The target is a MoaF-like domain-containing protein from Burkholderiales, possibly one domain of a longer chain. Its site is a patch of strands and adjoining loops, approached here by a nanobody. All structures and outcomes are model predictions, and experiments could disagree with them.

Target: MRADQSISNATQYPIGLAFDVTFKEFSVRLTVLASDRLRFDIAEGPFAKTEEVIVAVSLIRPGVFLVSWVEHSGATVVHVEDFSKGTLYSHATLPGGTFLRMEGAINLVN

Starting nanobody: DVQLQASGGGSVQAGGSLRLSCVASQNIFRNGFNGWYRQVPGSQRERVALIVGDHAYYAGSVEGRFTISRDNAKNSIYLQMNNLKPEDSAVYYCRASLNDDYWGQGTQVTVSS

Predicted starting complex, target first:
């Protein structure tokens, strides 16, 4: 599969990119607004909301980014966003201590 | 190995109430997507209610009538079902979703008009 070759080898977090992640329990749209800023949009389900967050981003290797943030609720989120495999790993700790470990498929938005 | 035991089903007249319980053999409900699903023969199992952390979410057909809750000290989740309708008749299954899915054995709810 060659559809995502440029993002699959990216060395900088790609500003302007929008992508969907399908987890087992819900889906989210992520939009890269700046090198340190994301918007996430969850249309339905227990976490339905839109929020802009300040992120820390590290390059793990070309096409693979470690991205983390704290939400207004106090929830903390760590992503490994593997555009080379099309897989996103999300670990989130909610207020109150609930710890979620999720894996989802990445789908680029046209 | 994690086991889920569902109970509280039964027969009730329309407008009545039932409370379903699901007890896990381990403390599994704290960190997962947990919920109640129902199935009518010949149909796919449908999600009725979901609880994760302090967040609850309901199917539109039951919103306002059903309430999901979790008691981590008792390793349990519950479904309070009020104003029951014949359309609510189904086998109800509890679920805990972590790395894997864990399902209860089901409990029958039958609502007569």
């Amino acid at each position: 599969m060659r559809a995502d070759q440029s993002i699959s080898n990216a060395t900088q977090y790609p500003i302007g990119l929008a992508f969907d992640v399908t987890f087992k329990e819900f889906s989210v749209r992520l939009t890269v607004l700046a090198s340190d800023r994301l918007r996430f949009d969850i249309a339905e389900g227990p976490f339905a909301k839109t929020e802009e967050v300040i992120v820390a981003v590290s390059l793990i290797r070309p096409g693979v980014f470690l991205v983390s943030w704290v939400e207004h609720s106090g929830a903390t989120v760590v992503h490994v966003e593997d555009f080379s495999k099309g897989t996103l790993y999300s670990h989130a700790t909610l207020p109150g201590g609930t710890f979620l470990r999720m894996e989802g498929a990445i789908n680029l938005v046209n | 190995d994690v086991q889920l035991q569902a109970s509280g089903g039964g027969s009730v007249q329309a407008g009545g109430s039932l409370r379903l319980s699901c007890v896990a053999s381990q403390n599994i409900f704290r960190n997962g997507f947990n919920g109640w699903y129902r199935q009518v023969p010949g149909s796919q199992r449908e999600r009725v209610a979901l609880i994760v952390g302090d967040h609850a979410y309901y199917a539109g057909s039951v919103e306002g009538r059903f309430t999901i809750s979790r008691d981590n000290a008792k390793n349990s989740i519950y479904l309070q079902m009020n104003n029951l309708k014949p359309e609510d008749s189904a086998v109800y299954y509890c679920r805990a979703s972590l790395n894997d899915d864990y399902w209860g054995q089901g409990t029958q709810v039958t609502v007569s008009s």

Numbering is sequential along each chain rather than by an antibody scheme. The target's strands present Phe26, Leu94 and the stretch from Gly97 to Glu103, while its loops supply Lys24, Glu25, Gly45, Pro46, Phe47 and Pro95. Every replacement is in the nanobody, and each variant is compared with the working design, initially the starting sequence.

Gly53 in CDR2 lightly brushes target Leu94 and Thr98. Does Gly53Ile make the association less stable?

Result: Yes, it is predicted to be far less stable, with no reliable bound arrangement. A branched side chain may not fit where glycine sits.

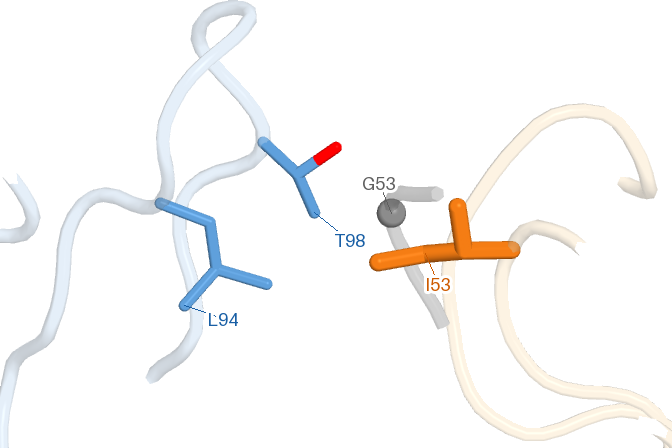
Gly53Ile near Leu94 and Thr98, with the old side chain gray, the new one orange and target residues blue. In every panel, a dashed line is a polar contact in that particular model; the text follows the consensus of the predictions, so the two can differ.

Phe33 in CDR1 rests against target Glu25, Phe26, Phe47, Leu100 and Met102. Is binding stronger or weaker with Phe33Leu?

Result: Weaker, by prediction. Leucine loses Phe26 and Leu100, probably because it fills this largely hydrophobic patch less completely. Binder Tyr37 and Leu50 gain contact with Glu25, but Arg30 loses its backbone hydrogen bond to target Thr98, and Leu50 leaves target Pro46.

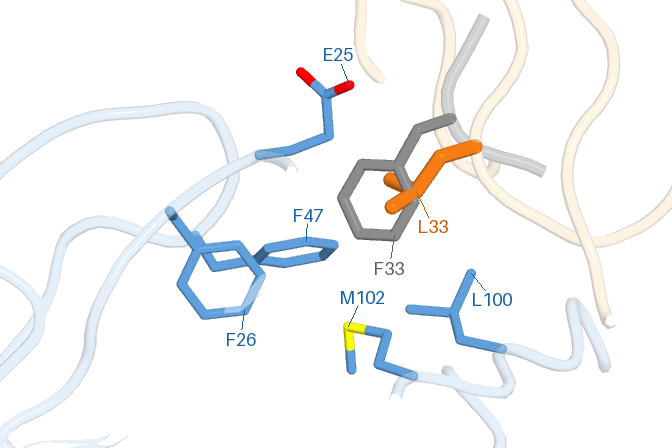
Phe33Leu among target Glu25, Phe26, Phe47, Leu100 and Met102.

Return to Gly53, beside target Leu94 and Thr98. Is Gly53Arg favourable or unfavourable for binding?

Result: Strongly unfavourable in the model, which finds no convincing complex. Long, charged arginine fails like isoleucine, suggesting a shortage of room.

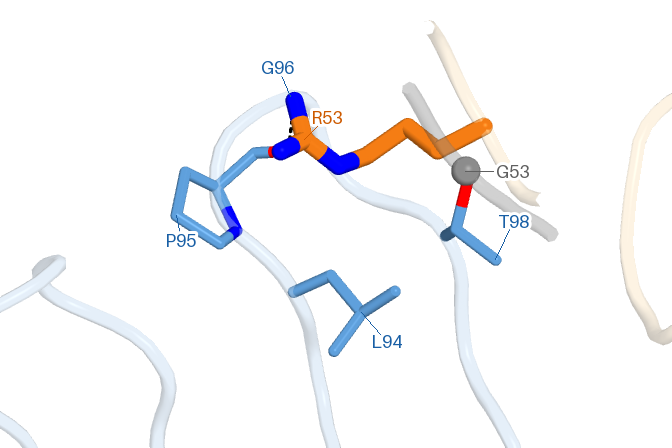
Gly53Arg near target Leu94, Pro95, Gly96 and Thr98.

Tyr57 in CDR2 lies against target Gly45 and Pro46. Does Tyr57Gly destabilize the complex?

Result: Yes, computed stability falls. Glycine only grazes Pro46, so removing the side chain probably leaves this target loop poorly covered.

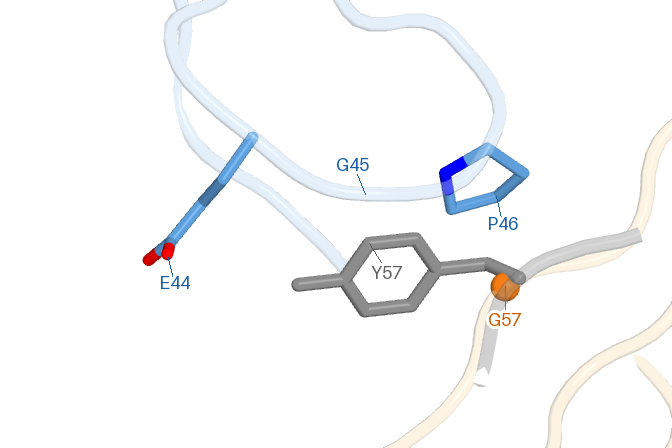
Tyr57Gly beside target Glu44, Gly45 and Pro46.

Gly53Asp puts a short acid where glycine skims target Leu94 and Thr98. Stronger binding or weaker?

Result: Predicted binding is weaker. Aspartate packs against Leu94, Gly96 and Thr98, with hydrogen bonds to the Gly96 backbone and to both backbone and side chain of Thr98. These may not repay the cost of burying a charge or losing glycine's backbone freedom.

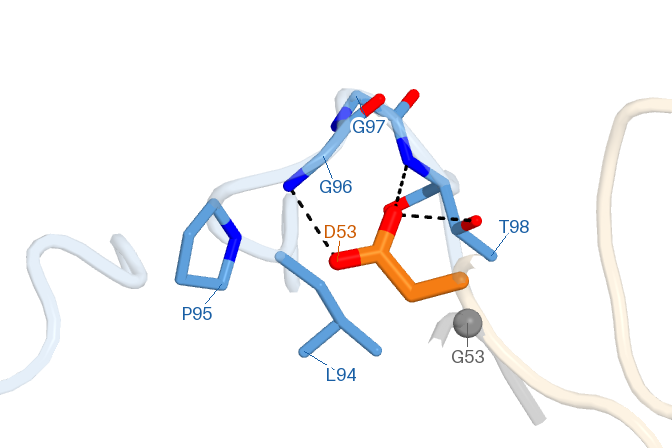
Gly53Asp beside target Leu94 and Pro95 through Thr98.

Asn31 in CDR1 touches target Phe99 and hydrogen-bonds to its backbone. Is Asn31Tyr favourable or unfavourable?

Result: Highly unfavourable as modelled, with no dependable placement of the nanobody. A bulky ring probably cannot reproduce the small amide's bond to the strand.

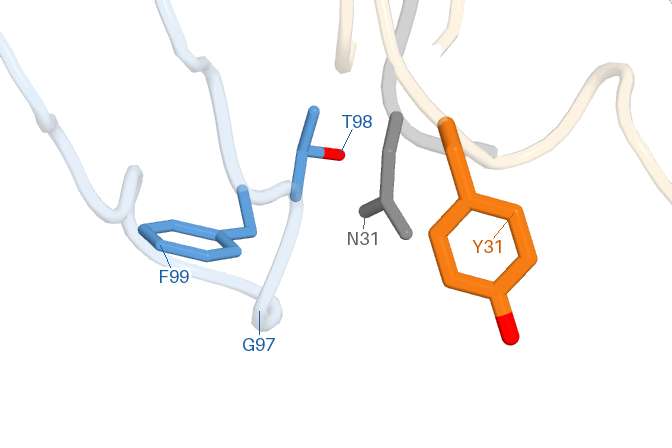
Asn31Tyr near target Gly97, Thr98 and Phe99.

Phe33Tyr adds a hydroxyl to the ring that meets target Glu25, Phe26, Phe47, Leu100 and Met102. Does the association become less stable?

Result: Yes, expected stability drops. Tyrosine keeps every partner except Phe47. The patch seems to suit a ring without a polar tip.

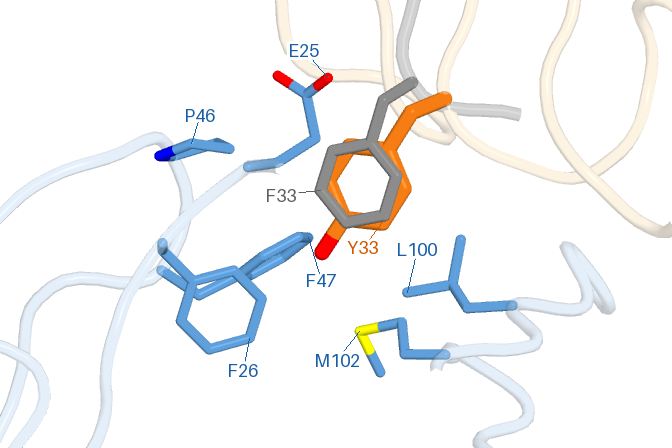
Phe33Tyr among target Glu25, Phe26, Phe47, Leu100 and Met102.

Val52 in CDR2 nestles against target Pro46, Phe47 and Leu100. Which word fits binding with Val52Tyr, stronger or weaker?

Result: Much weaker in prediction, and the binding geometry is uncertain. Tyrosine is probably too large for the space valine occupies.

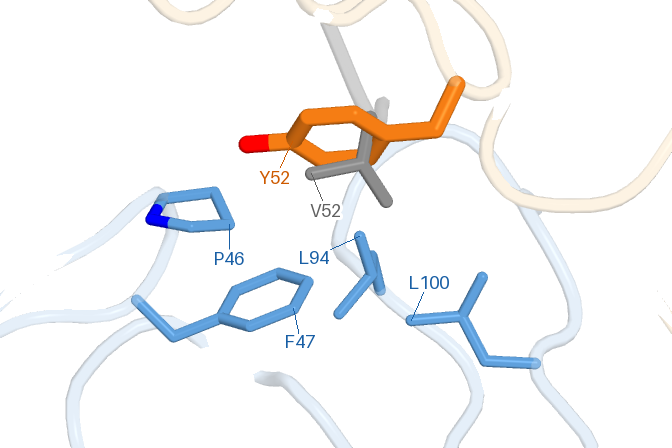
Val52Tyr near target Pro46, Phe47, Leu94 and Leu100.

Gly53Val offers a small hydrophobic group where glycine just reaches target Leu94 and Thr98. Favourable or unfavourable?

Result: Sharply unfavourable by computation, again without a trustworthy complex. Even valine may be too bulky here.

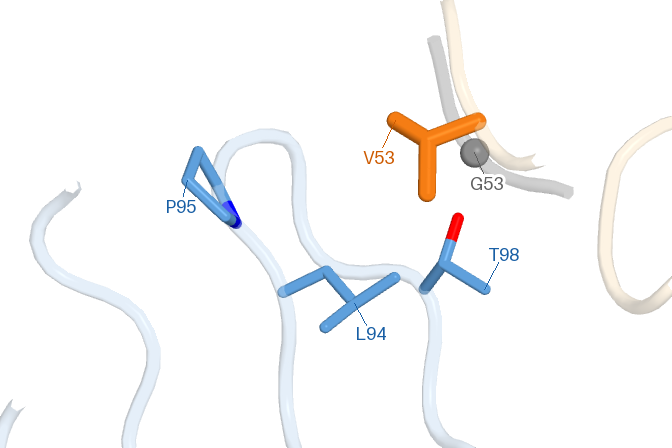
Gly53Val near target Leu94, Pro95 and Thr98.

His55 in CDR2 touches target Pro46 and Phe47 and hydrogen-bonds to the Pro46 backbone. Does His55Tyr make the association less stable?

Result: No, it is predicted to become more stable, and Tyr55 enters the working design. Tyrosine gives up Pro46 but spans Phe47 and Leu94. That hydrophobic coverage apparently outweighs the lost bond.

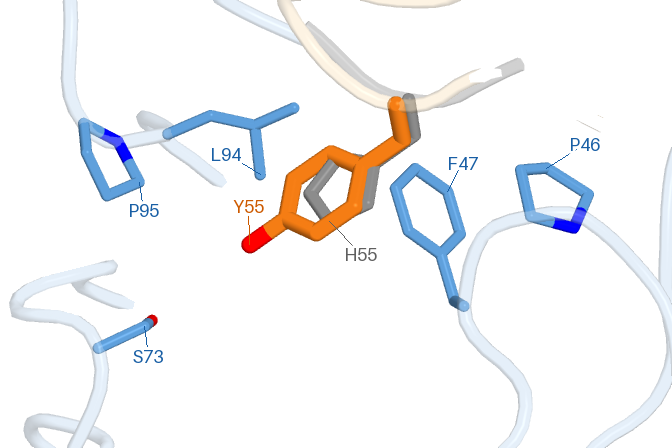
His55Tyr near target Pro46, Phe47 and Leu94.

Binder Leu50 touches target Pro46, and Val52 touches Pro46, Phe47 and Leu100. Arg95 in CDR3 forms a salt bridge with target Glu25, close to the like-charged Lys24. Is binding stronger or weaker with Leu50Ile, Val52Leu and Arg95Tyr together?

Result: Far weaker, the model predicts, and it cannot place the nanobody reliably. Crowding or the removed salt bridge could be responsible, but the replacements cannot be judged separately.

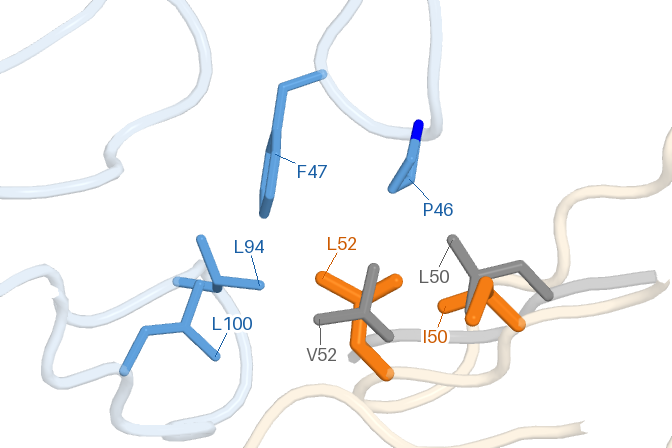
Val52Leu and Leu50Ile near target Pro46, Phe47, Leu94 and Leu100.

Consider Val52 alone, against target Pro46, Phe47 and Leu100. Is Val52Pro favourable or unfavourable?

Result: Very unfavourable for predicted binding. Proline misses Leu100, while binder Leu50 leaves Pro46 and Ser97 loses its bonds to target Lys24 and Glu25. New hydrogen bonds form elsewhere, so proline's rigid backbone may shift the whole interface.

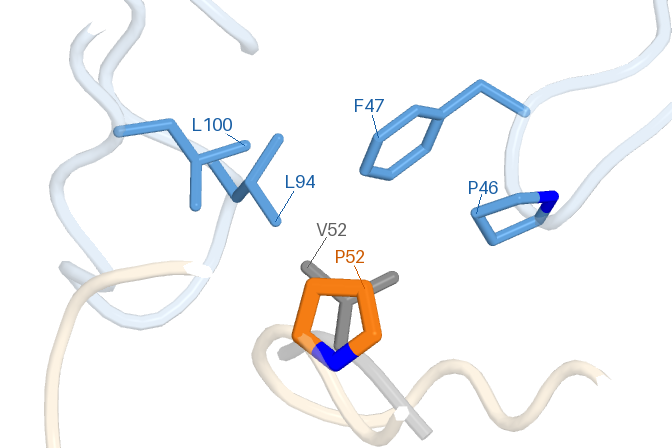
Val52Pro near target Pro46, Phe47, Leu94 and Leu100.

Tyr55 now covers target Phe47 and Leu94. Does Tyr55Asp destabilize the association?

Result: Yes, modelled stability declines. Aspartate makes no lasting contact, and binder Leu50 and Ser97 lose their partners, although Gly32 and Asn99 gain hydrogen bonds. A short, charged group seems ill suited to this hydrophobic surface.

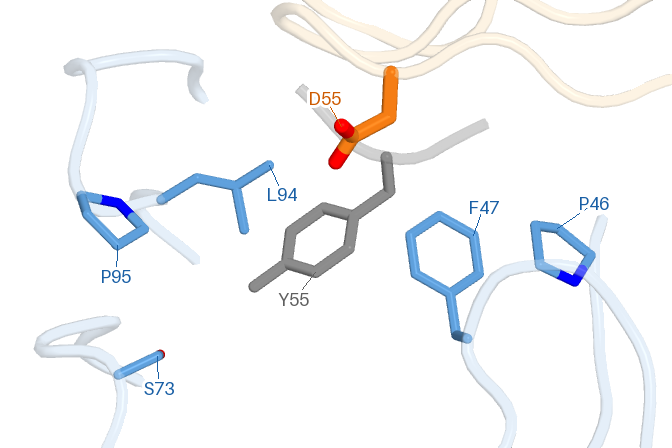
Tyr55Asp near target Pro46, Phe47 and Leu94.

Tyr57 still lies over target Gly45 and Pro46. Is binding stronger or weaker with Tyr57Glu?

Result: Stronger, by prediction, and Glu57 joins Tyr55 in the working design. Glutamate touches only Gly45, so the contacts do not explain the gain. Given the glycine variant, some side chain seems useful here, though it need not be aromatic.

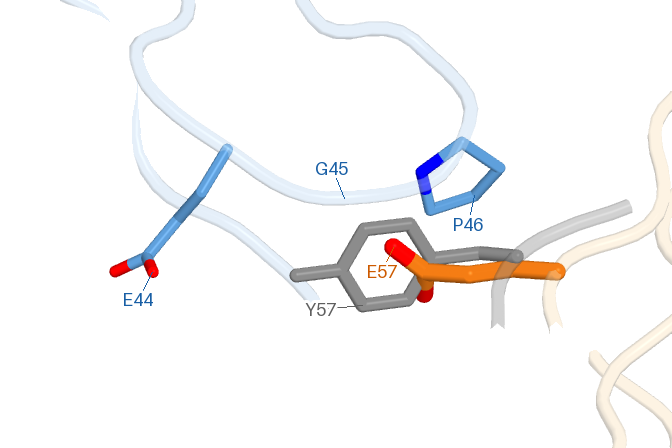
Tyr57Glu beside target Glu44, Gly45 and Pro46.

Leu98 in CDR3 makes a backbone hydrogen bond to target Lys24. Is Leu98Ile favourable or unfavourable?

Result: Markedly unfavourable in the model. Isoleucine lands on target Phe99, and binder Gly32 bonds to that residue's backbone. Binder Tyr55 trades Phe47 and Leu94 for Pro46, which Leu50 releases. In this sequence, the replacement seems to pull CDR2 off its hydrophobic contacts.

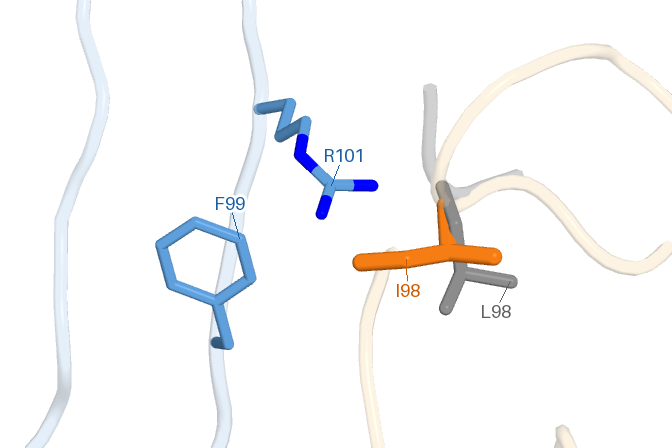
Leu98Ile near target Phe99 and Arg101, with the old binder overlaid on the new pose.

Binder Gly32 and Ala56 have no steady partners, while Leu98 bonds through its backbone to target Lys24. Do Gly32Met, Ala56Ile and Leu98Ile together make the association less stable?

Result: No, computed stability rises, and all three enter the working design. Ile98 now packs against target Leu100, Arg101 and Met102. Binder Asn99 touches Met102 and bonds to the Arg101 backbone, Tyr55 adds Pro46, and Ser97 and Asn99 release Lys24. Met32 only grazes Leu100, and Ile56 has no steady contact. Since Leu98Ile alone fares badly, one or both companions may help seat CDR3 along the strand.

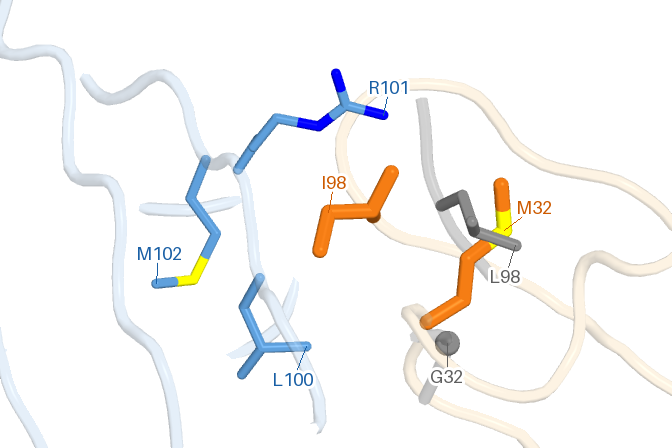
Leu98Ile and Gly32Met near target Leu100, Arg101 and Met102.

Val52 meets target Pro46, Phe47 and Leu100, Ile98 lies along Leu100 to Met102, and binder Asp100 brushes target Lys24. Is binding stronger or weaker with Val52Glu, Ile98Leu and Asp100Ile together?

Result: Much weaker as predicted, with no credible bound arrangement. A charge in valine's hydrophobic niche is a plausible cause, but the other replacements may contribute.

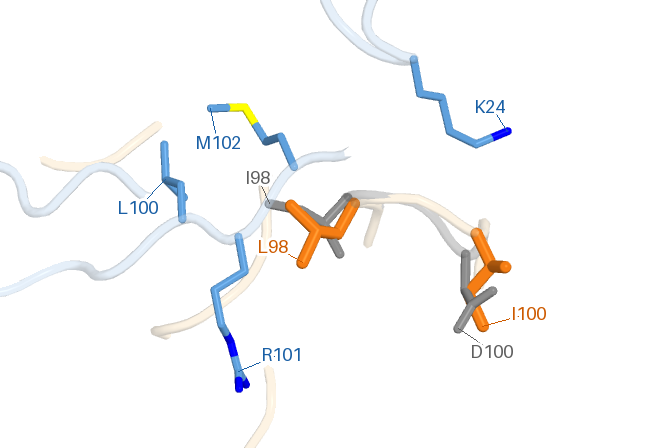
Ile98Leu and Asp100Ile near target Lys24, Leu100, Arg101 and Met102, with the variant overlaid on the earlier pose.

Gly53 remains in light contact with target Leu94 and Thr98. Is Gly53Leu favourable or unfavourable?

Result: Strongly unfavourable by prediction, and the pose is unresolved. Every side chain tried here does worse than glycine, consistent with tight space or a special backbone shape.

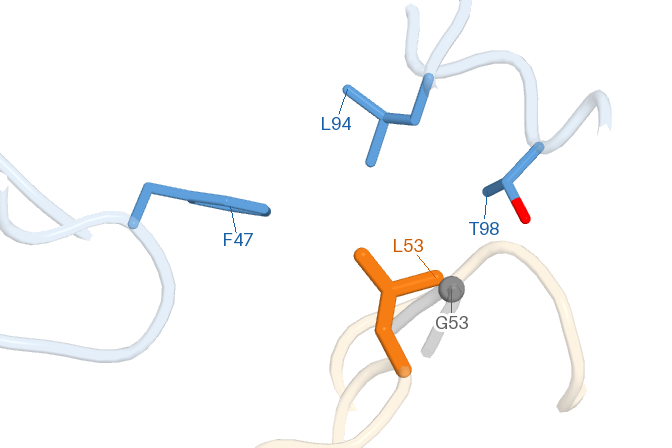
Gly53Leu near target Phe47, Leu94 and Thr98.

The best design carries Gly32Met, His55Tyr, Ala56Ile, Tyr57Glu and Leu98Ile. It is predicted to bind far better than the start, with a confidently modelled interface.

Final nanobody: DVQLQASGGGSVQAGGSLRLSCVASQNIFRNMFNGWYRQVPGSQRERVALIVGDYIEYAGSVEGRFTISRDNAKNSIYLQMNNLKPEDSAVYYCRASINDDYWGQGTQVTVSS

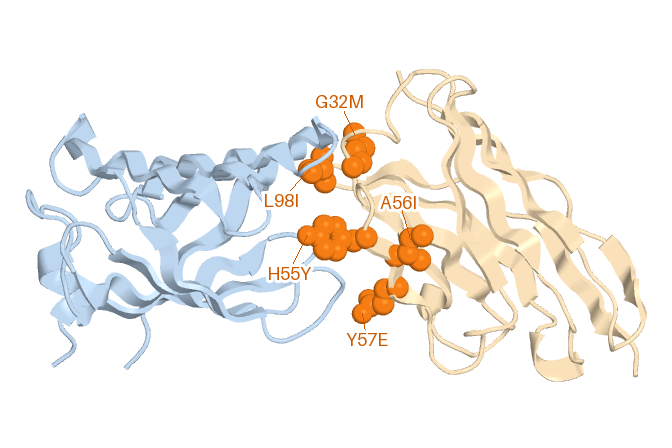
The final complex, with the target pale blue, the binder pale orange and changed side chains as orange spheres.

What, then, does this target want? The predictions favour close hydrophobic coverage of its Pro46, Phe47, Leu94, Leu100 and Met102. On the binder, that means phenylalanine at 33, compact valine at 52 and tyrosine at 55, with glycine at 53 and glutamate at 57. Isoleucine at 98 is favoured in the company of Met32 and Ile56.

Around this core, the modelled binder's Arg30, Asn31 and Asn99 hydrogen-bond to the target strand from Thr98 to Glu103, while Arg95 and Ser97 hold target Glu25. Of these binder positions, only 31 is tested alone, and it prefers the small amide to tyrosine.

The predictions argue against a side chain at binder position 53, bulk or proline at 52, leucine or tyrosine at 33, aspartate at 55 and glycine at 57. Here, fit appears to matter more than added hydrogen bonds.